# Side-chain substitutions in a minibinder against a Sphingobium PARP-type domain

The target was a PARP-type domain-containing protein from Sphingobium, of which the sequence used may represent one domain.

Target sequence: MTEFYSEKVVTIRKPRRCDGCGTMMNKGDQALSYSGRFDGDFGSFSLHTDCREAELAWNKMSGNYSWEFLGLGELEADDWPWLLESYPTVAARMNITAERIAEHQAEQKRMQEWHMEQARKRDAERLDRLAARAKEHQP

Starting binder sequence: SSASYWKRYKFNFFSGLEEEGRGNPAIVREAYRRVAERLRRTSSPRRRAFYERMLEAIQERYPDVLSPRVAREILREVRR

Predicted starting complex, target first:
């Protein structure tokens, strides 16, 4: 049972890691800070305000229920183009660039082509075996 | 840090489930199923351990809904 919940924007006084992107938040940065207690366990978390916004937007567009909420650490490469377009500062902090996206897409294309070629090779080998067996049975 | 991530994930998950589940067994079972699907899809040992701990935590929190029998049935269905 959630015993209390508090959420507010604060100004960072002492450097600490963002719970969203994992990079440092420096003195003077604005952060979304939230805390509460669930089942006797206290939790306290802080994120860059734009990381919190990106996280909320991502979960909403992914169709995640409130209980299926995922942190930015679960982002997949297929989501990188969206993050870069919608939250470029967050993407920059996570080292998600147009170059990395293009490289990943090119690798996916090479893997797809390799799989298609392997499938064609298996089909050709099967046809060769069938032809060889038919030849063996010719009178 | 993985401990910090687990604590935040667990807090967010159960805060939301408490709010939306409100004694609804179907929602609790669906939440368990979705975590099991994530466990099946991951190849990361770290994420696997994390999702396994989540499945345990959901069962501990909702033992009347997720008996060992019900949990096994859900896991079997996810593997199909």
């Amino acid at each position: 049972m959630t015993e209390f919940y508090s959420e507010k924007v604060v100004t960072i006084r002492k450097p600490r890691r963002c719970d969203g992107c994992g990079t440092m938040m420096n003195k003077g940065d604005q952060a979304l800070s939230y805390s509460g207690r669930f089942d006797g366990d206290f939790g306290s978390f802080s994120l860059h305000t734009d990381c919190r916004e990106a996280e909320l937007a991502w979960n909403k567009m992914s169709g995640n229920y409130s209980w299926e909420f995922l942190g930015l650490g679960e982002l997949e490469a297929d989501d990188w183009p969206w993050l870069l377009e919608s939250y470029p500062t967050v993407a920059a902090r996570m080292n998600i660039t147009a170059e990395r996206i293009a490289e990943h897409q090119a690798e996916q294309k090479r893997m797809q082509e390799w799989h298609m070629e392997q499938a064609r090779k298996r089909d050709a080998e099967r046809l060769d075996r069938l032809a060889a067996r038919a030849k063996e049975h010719q009178p | 840090s993985s401990a910090s991530y687990w604590k935040r994930y667990k807090f967010n998950f159960f805060s939301g489930l408490e709010e939306e589940g409100r004694g609804n067994p179907a929602i609790v079972r669906e939440a368990y199923r979705r975590v099991a699907e994530r466990l099946r899809r991951t190849s990361s040992p770290r994420r696997r351990a994390f999702y396994e701990r989540m499945l345990e935590a959901i069962q501990e929190r909702y033992p009347d809904v997720l008996s060992p029998r019900v949990a096994r049935e859900i896991l079997r269905e996810v593997r199909r």

The site combined a strand surface bearing target Y34, F38 and F45 with a loop-rich stretch from N64 to E76, largely aromatic and acidic. The binder, 80 residues in three helices, was altered stepwise, and each mutant was compared with the best design so far, termed the working design. All structures and binding outcomes were computational estimates, and none was measured.

## 1. N12→E + E30→Q

Following N12→E + E30→Q, the binder was predicted to bind more tightly. In helix 1, E12 kept the hydrogen bond to target Y34 and added a salt bridge to target R52. In helix 2, Q30 stayed against target W67 and gained a hydrogen bond to Y65. Either could have helped, and both were carried forward.

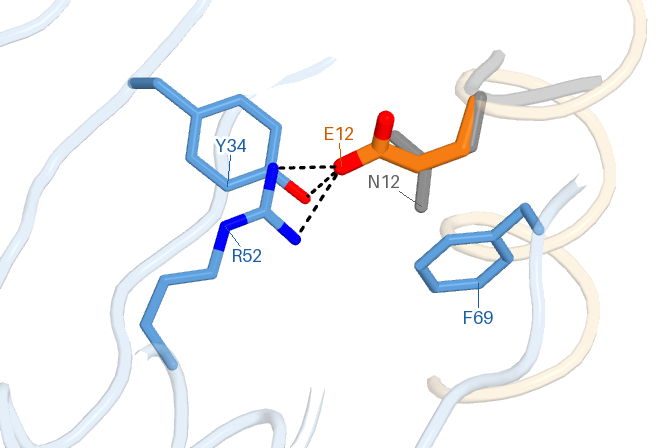
N12→E, with the old side chain in gray, the new in orange, and target Y34, R52 and F69 in blue. Here and below, any dashes link polar atoms that lie close in one sampled model; a bond that most other predictions lack is treated as absent in the text.

## 2. R34→K + R38→F

The R34→K + R38→F mutant showed greatly reduced predicted binding. Both helix 2 arginines had formed salt bridges with target E68, and neither replacement did. The bond from position 34 to target N64 also disappeared. Leaving the acidic loop without these partners was probably costly.

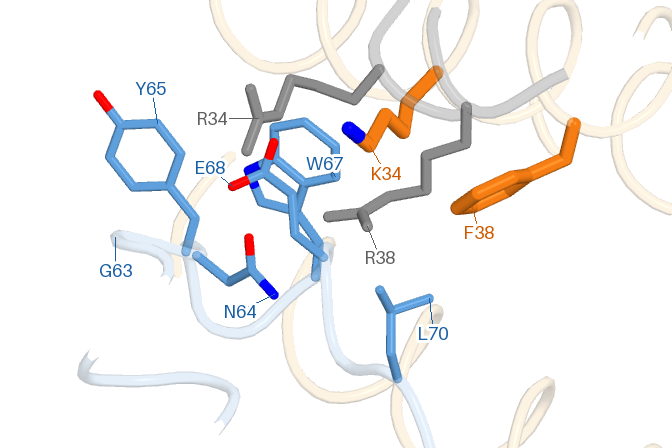
R34→K + R38→F near target N64, Y65, W67, E68 and L70.

## 3. A31→I + R47→Q

The computed outcome of A31→I + R47→Q was strongly negative. Binder A31 had rested against target W67, while R47 in helix 3 had paired with target E74 and E76. The mutant could not be placed reliably, so crowding by isoleucine and loss of charge remained conjectures.

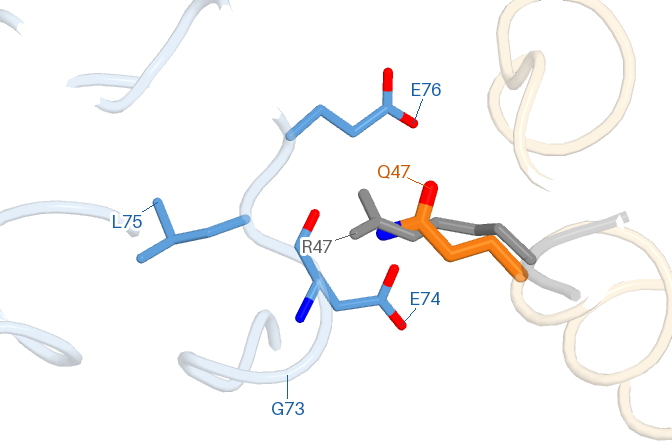
R47→Q, overlaid on the earlier design's pose, with target G73, E74, L75 and E76.

## 4. R47→H

When R47→H was introduced, the modelled complex was tighter. Histidine gave up the salt bridges but still lay against target E74 and E76, hydrogen-bonding to E76 and the G73 backbone. A compact polar ring may have fitted better than a long, flexible arginine. H47 was retained.

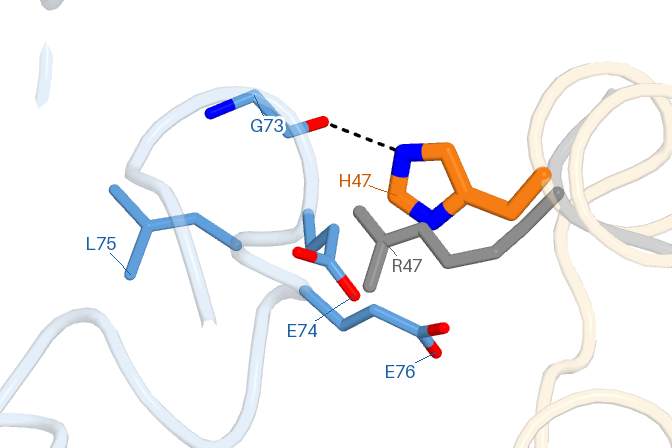
R47→H beside target G73, E74, L75 and E76.

## 5. S15→A

After S15→A, the binder was expected to bind far less tightly. Both side chains only grazed target T2 and F38, although hydrogen bonds from binder R34, T42 and H47 were lost elsewhere. The local contacts did not explain so large a penalty for removing a hydroxyl.

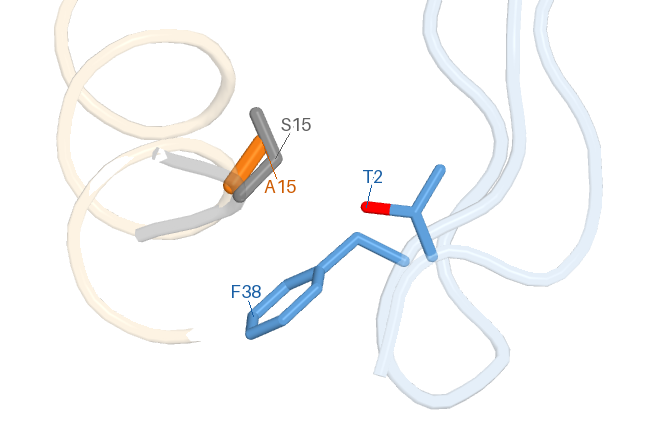
S15→A near target T2 and F38.

## 6. Y9→F + I27→E + Y51→V

The Y9→F + I27→E + Y51→V mutant displayed reduced binding in the model. Binder F9 kept target F69 but lost E74, and E27 replaced packing on target W67 with a hydrogen bond. V51 lacked the tyrosine's hydrogen bond to target E74. Poorer coverage of that glutamate was one plausible cause.

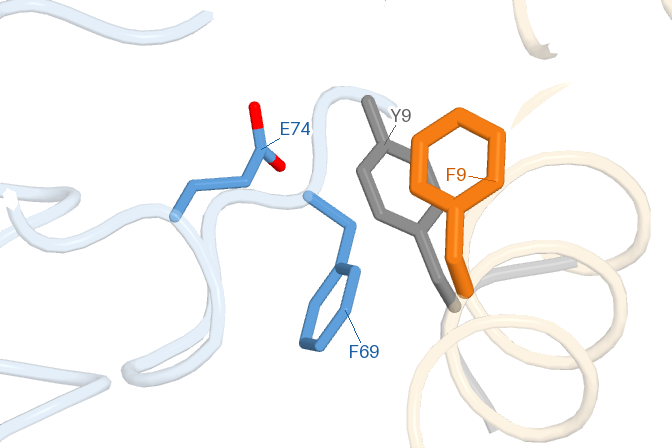
Y9→F with target F69 and E74.

## 7. F50→M

For F50→M, the computed effect on binding was sharply unfavorable. Binder F50 had made no stable target contact, and methionine only brushed target E74. The ring may have supported helix 3 from within the binder, but the interface offered little explanation.

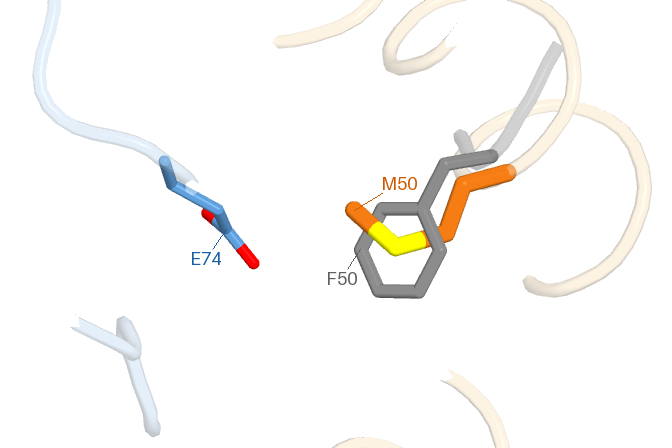
F50→M near target E74.

## 8. S4→R + S44→R

With S4→R + S44→R, the predicted complex was weaker. Binder R4 turned a hydrogen bond to target D19 into a salt bridge and reached the target S44 backbone, whereas binder position 44 made no lasting contact either way. Binder Y5, F11 and R34 each lost an interaction, possibly outweighing that gain.

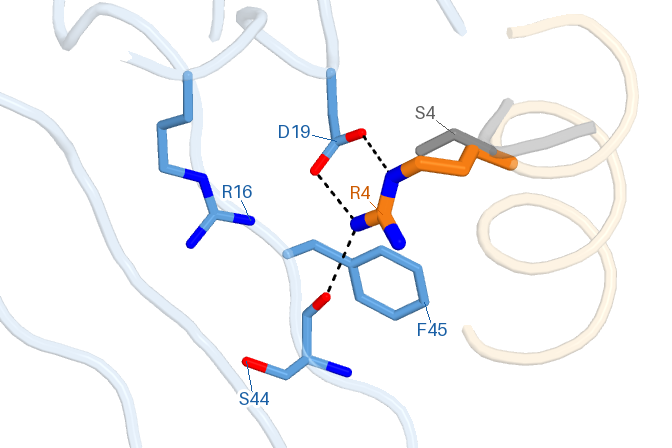
S4→R with target R16, D19, S44 and F45.

## 9. S4→R + R46→F

Following S4→R + R46→F, tighter binding was predicted. Binder R4 again engaged target D19 and S44 and now packed on F45, despite the nearby positive charge of target R16. Binder position 46 stayed off the interface. The contrast with mutant 8 suggested that the accompanying substitution mattered, perhaps through the binder's fold. Both substitutions entered the working design.

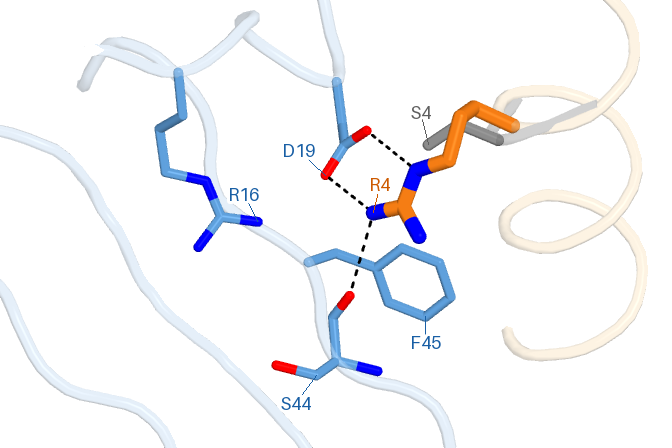
S4→R among target R16, D19, S44 and F45.

## 10. F14→L + R38→K

The F14→L + R38→K mutant had much poorer predicted binding. Leucine still met target F38, though without an aromatic face. Binder K38 kept a salt bridge to target E68 but lost arginine's contacts with F69, L70 and E74. Either change could have been responsible.

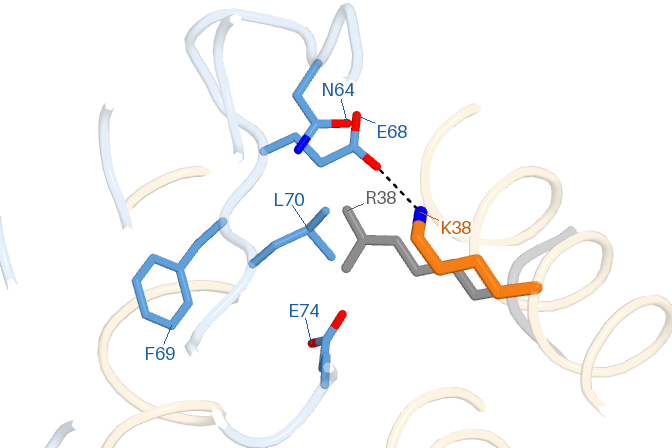
R38→K with target N64, E68, F69, L70 and E74.

## 11. F14→L + Q30→L

Against the working design, F14→L + Q30→L was computed to be strongly detrimental. Binder L30 packed on target Y65 and W67 but could not supply glutamine's hydrogen bond. L14 remained on target F38, and its presence in both this mutant and the last cast suspicion on it.

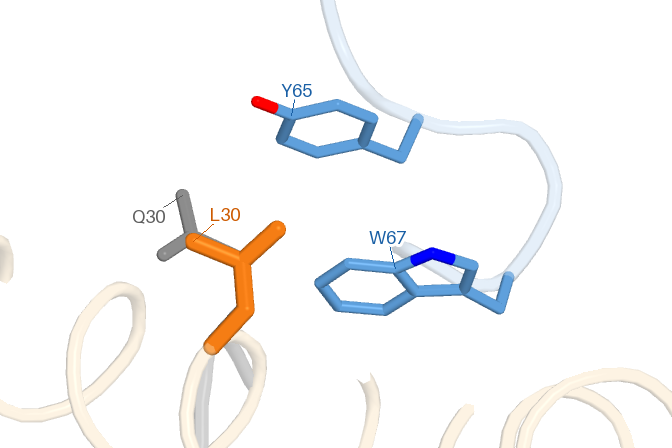
Q30→L against target Y65 and W67.

## 12. F14→L + S15→A

When F14→L + S15→A was introduced, the modelled complex was much weaker. Both positions still touched target F38, while binder Y5 lost its hold on target F69 and G71. Since S15→A had been damaging alone, this mutant said little more about leucine.

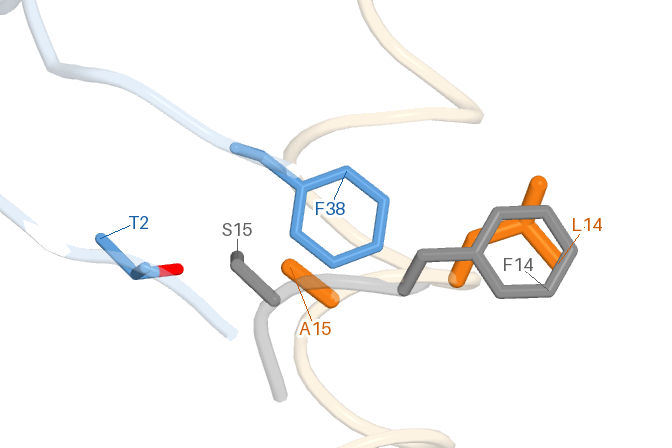
F14→L + S15→A near target T2 and F38.

## 13. G16→A + Q30→L + R38→K

After G16→A + Q30→L + R38→K, the binder was expected to bind more tightly. The methyl group of A16 packed on target W67, which glycine had scarcely reached, and alanine generally favors helices. L30 again covered target Y65 and W67, while K38 this time bound target E74 and the F69 backbone.

All three were kept, although their contributions could not be separated. That L30 and K38 were tolerated here further implicated F14→L in mutants 10 and 11.

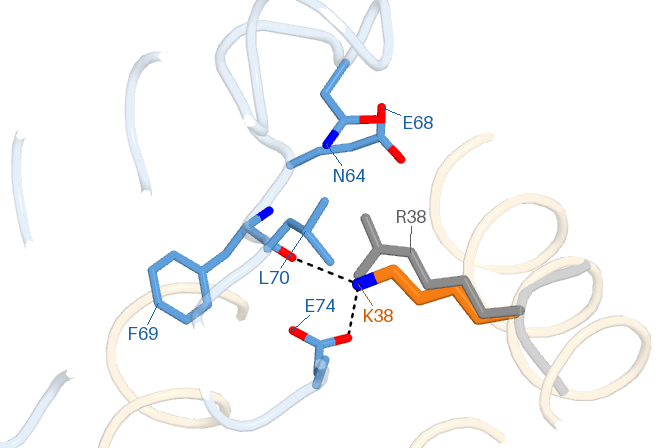
R38→K beside target N64, E68, F69, L70 and E74.

## 14. S1→N + R4→I

The S1→N + R4→I mutant showed reduced predicted binding. Binder position 1 made no persistent contact in either form. Isoleucine hardly reached target D19 and lost arginine's interactions with S44 and F45, suggesting that a branched hydrophobe suited this partly charged patch poorly.

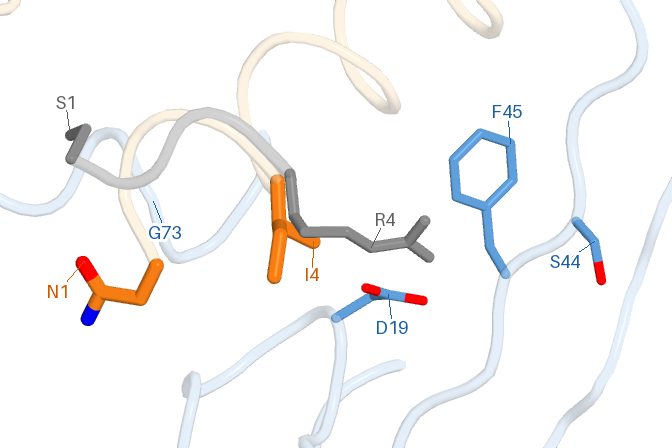
S1→N + R4→I with target D19, S44, F45 and G73.

## 15. E20→D + S43→R

The computed outcome of E20→D + S43→R was essentially flat. Binder D20 stayed on target W67 and added a hydrogen bond to S66. R43 kept its backbone bond to target E76 but traded serine's side-chain bond for a salt bridge to D78. Gains and losses may have cancelled, and neither substitution was adopted.

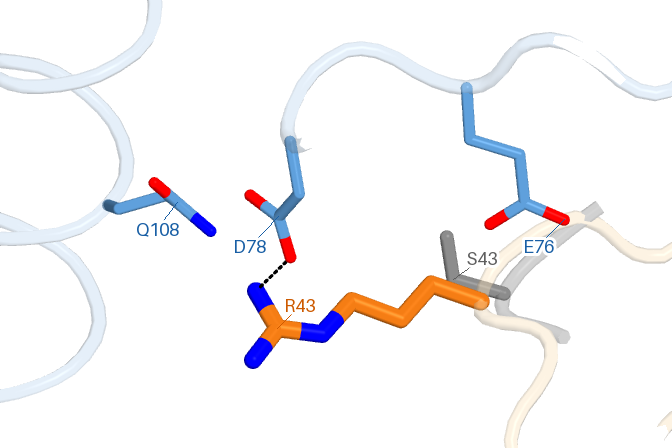
S43→R with target E76, D78 and Q108.

## 16. R4→H + R34→M

With R4→H + R34→M, the predicted complex was far weaker. Binder H4 kept target F45 but offered D19 only a hydrogen bond. M34 packed on target W67 and E68 without arginine's polar links to N64 and E68. The loss of salt bridges on both helices was a likely cause.

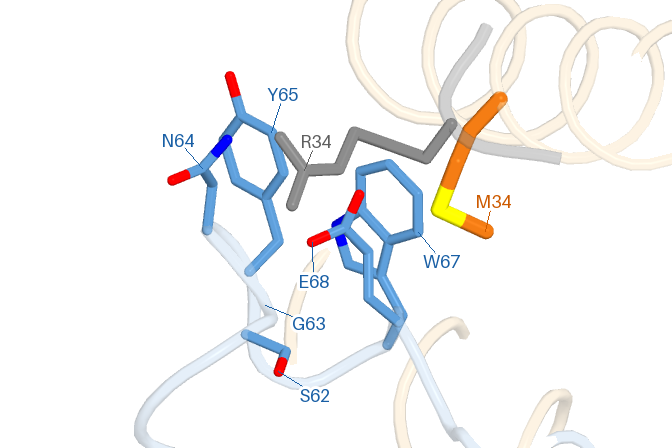
R34→M along the target segment from S62 to E68.

## 17. E12→D + F14→Y

Following E12→D + F14→Y, much looser binding was predicted. The shorter D12 kept target Y34 but no longer reached R52 or F69. Binder Y14 still packed on target F38, with no new bond to the target from its hydroxyl. Lost reach or added polarity could each have contributed.

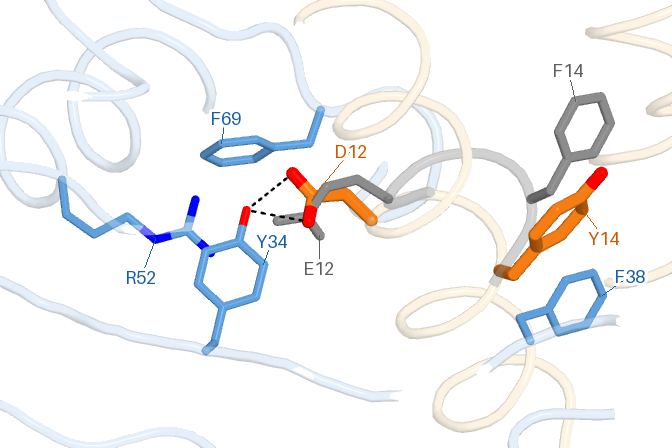
E12→D + F14→Y with target Y34, F38, R52 and F69.

## 18. R8→K + E18→D

The R8→K + E18→D mutant showed greatly reduced binding in the model. Binder K8 preserved the salt bridge to target E55 but not the hydrogen bond to Y34, which arginine's branched head had also supplied. D18 left target F38 for M1. Both substitutions conserved charge, so shape and reach presumably mattered.

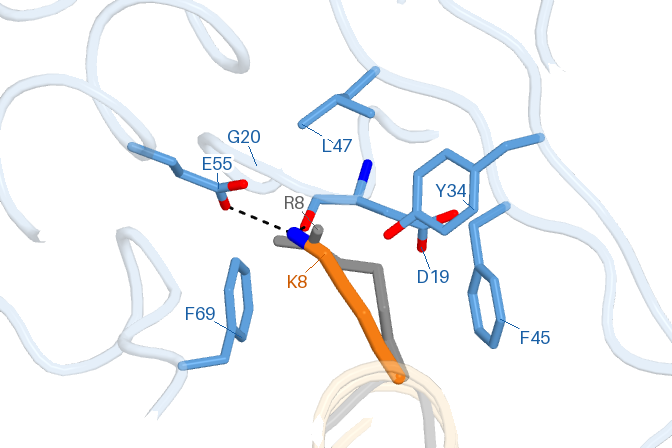
R8→K with target D19, Y34, F45, E55 and F69.

## The resulting design and the requirements of the site

The best design was mutant 13, which differed from the start by S4→R + N12→E + G16→A + E30→L + R38→K + R46→F + R47→H. It was predicted to bind far better than the starting binder, with a confidently modelled interface.

Final binder sequence: SSARYWKRYKFEFFSALEEEGRGNPAIVRLAYRRVAEKLRRTSSPFHRAFYERMLEAIQERYPDVLSPRVAREILREVRR

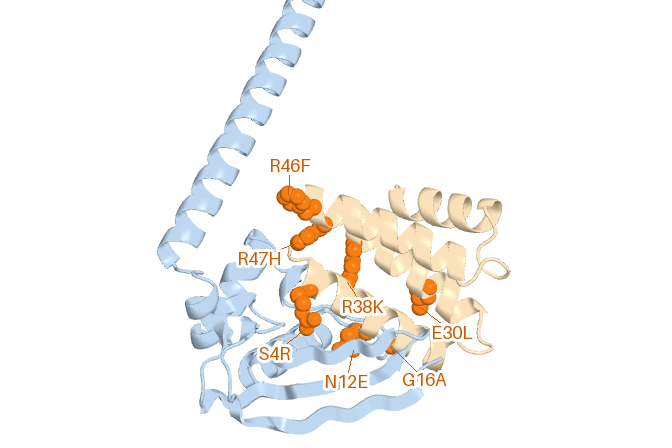
The final complex, with the target in pale blue, the binder in pale orange and substituted side chains as orange spheres.

On helix 1, the predictions favored long charged side chains: R4 facing target D19, R8 reaching target Y34 and E55, and E12 reaching target Y34 and R52. Binder F11 and F14 supplied aromatic packing on the strands around target F38. Nonpolar A16, I27, L30 and A31 surrounded target W67.

For the target's acidic stretch, the predictions favored cations and hydrogen-bond donors: binder R34 at E68, K38, Y5 and Y51 at E74, and H47 at E76. Position 47, however, did better with histidine than with arginine.

The clearest substitutions to avoid were S15→A and F50→M, each heavily penalized alone despite little direct contact. Replacing binder F14 or R34, or shortening R8 or E12, also accompanied large predicted losses, though always alongside another change. Conserving charge or hydrophobicity alone therefore appeared insufficient at this site.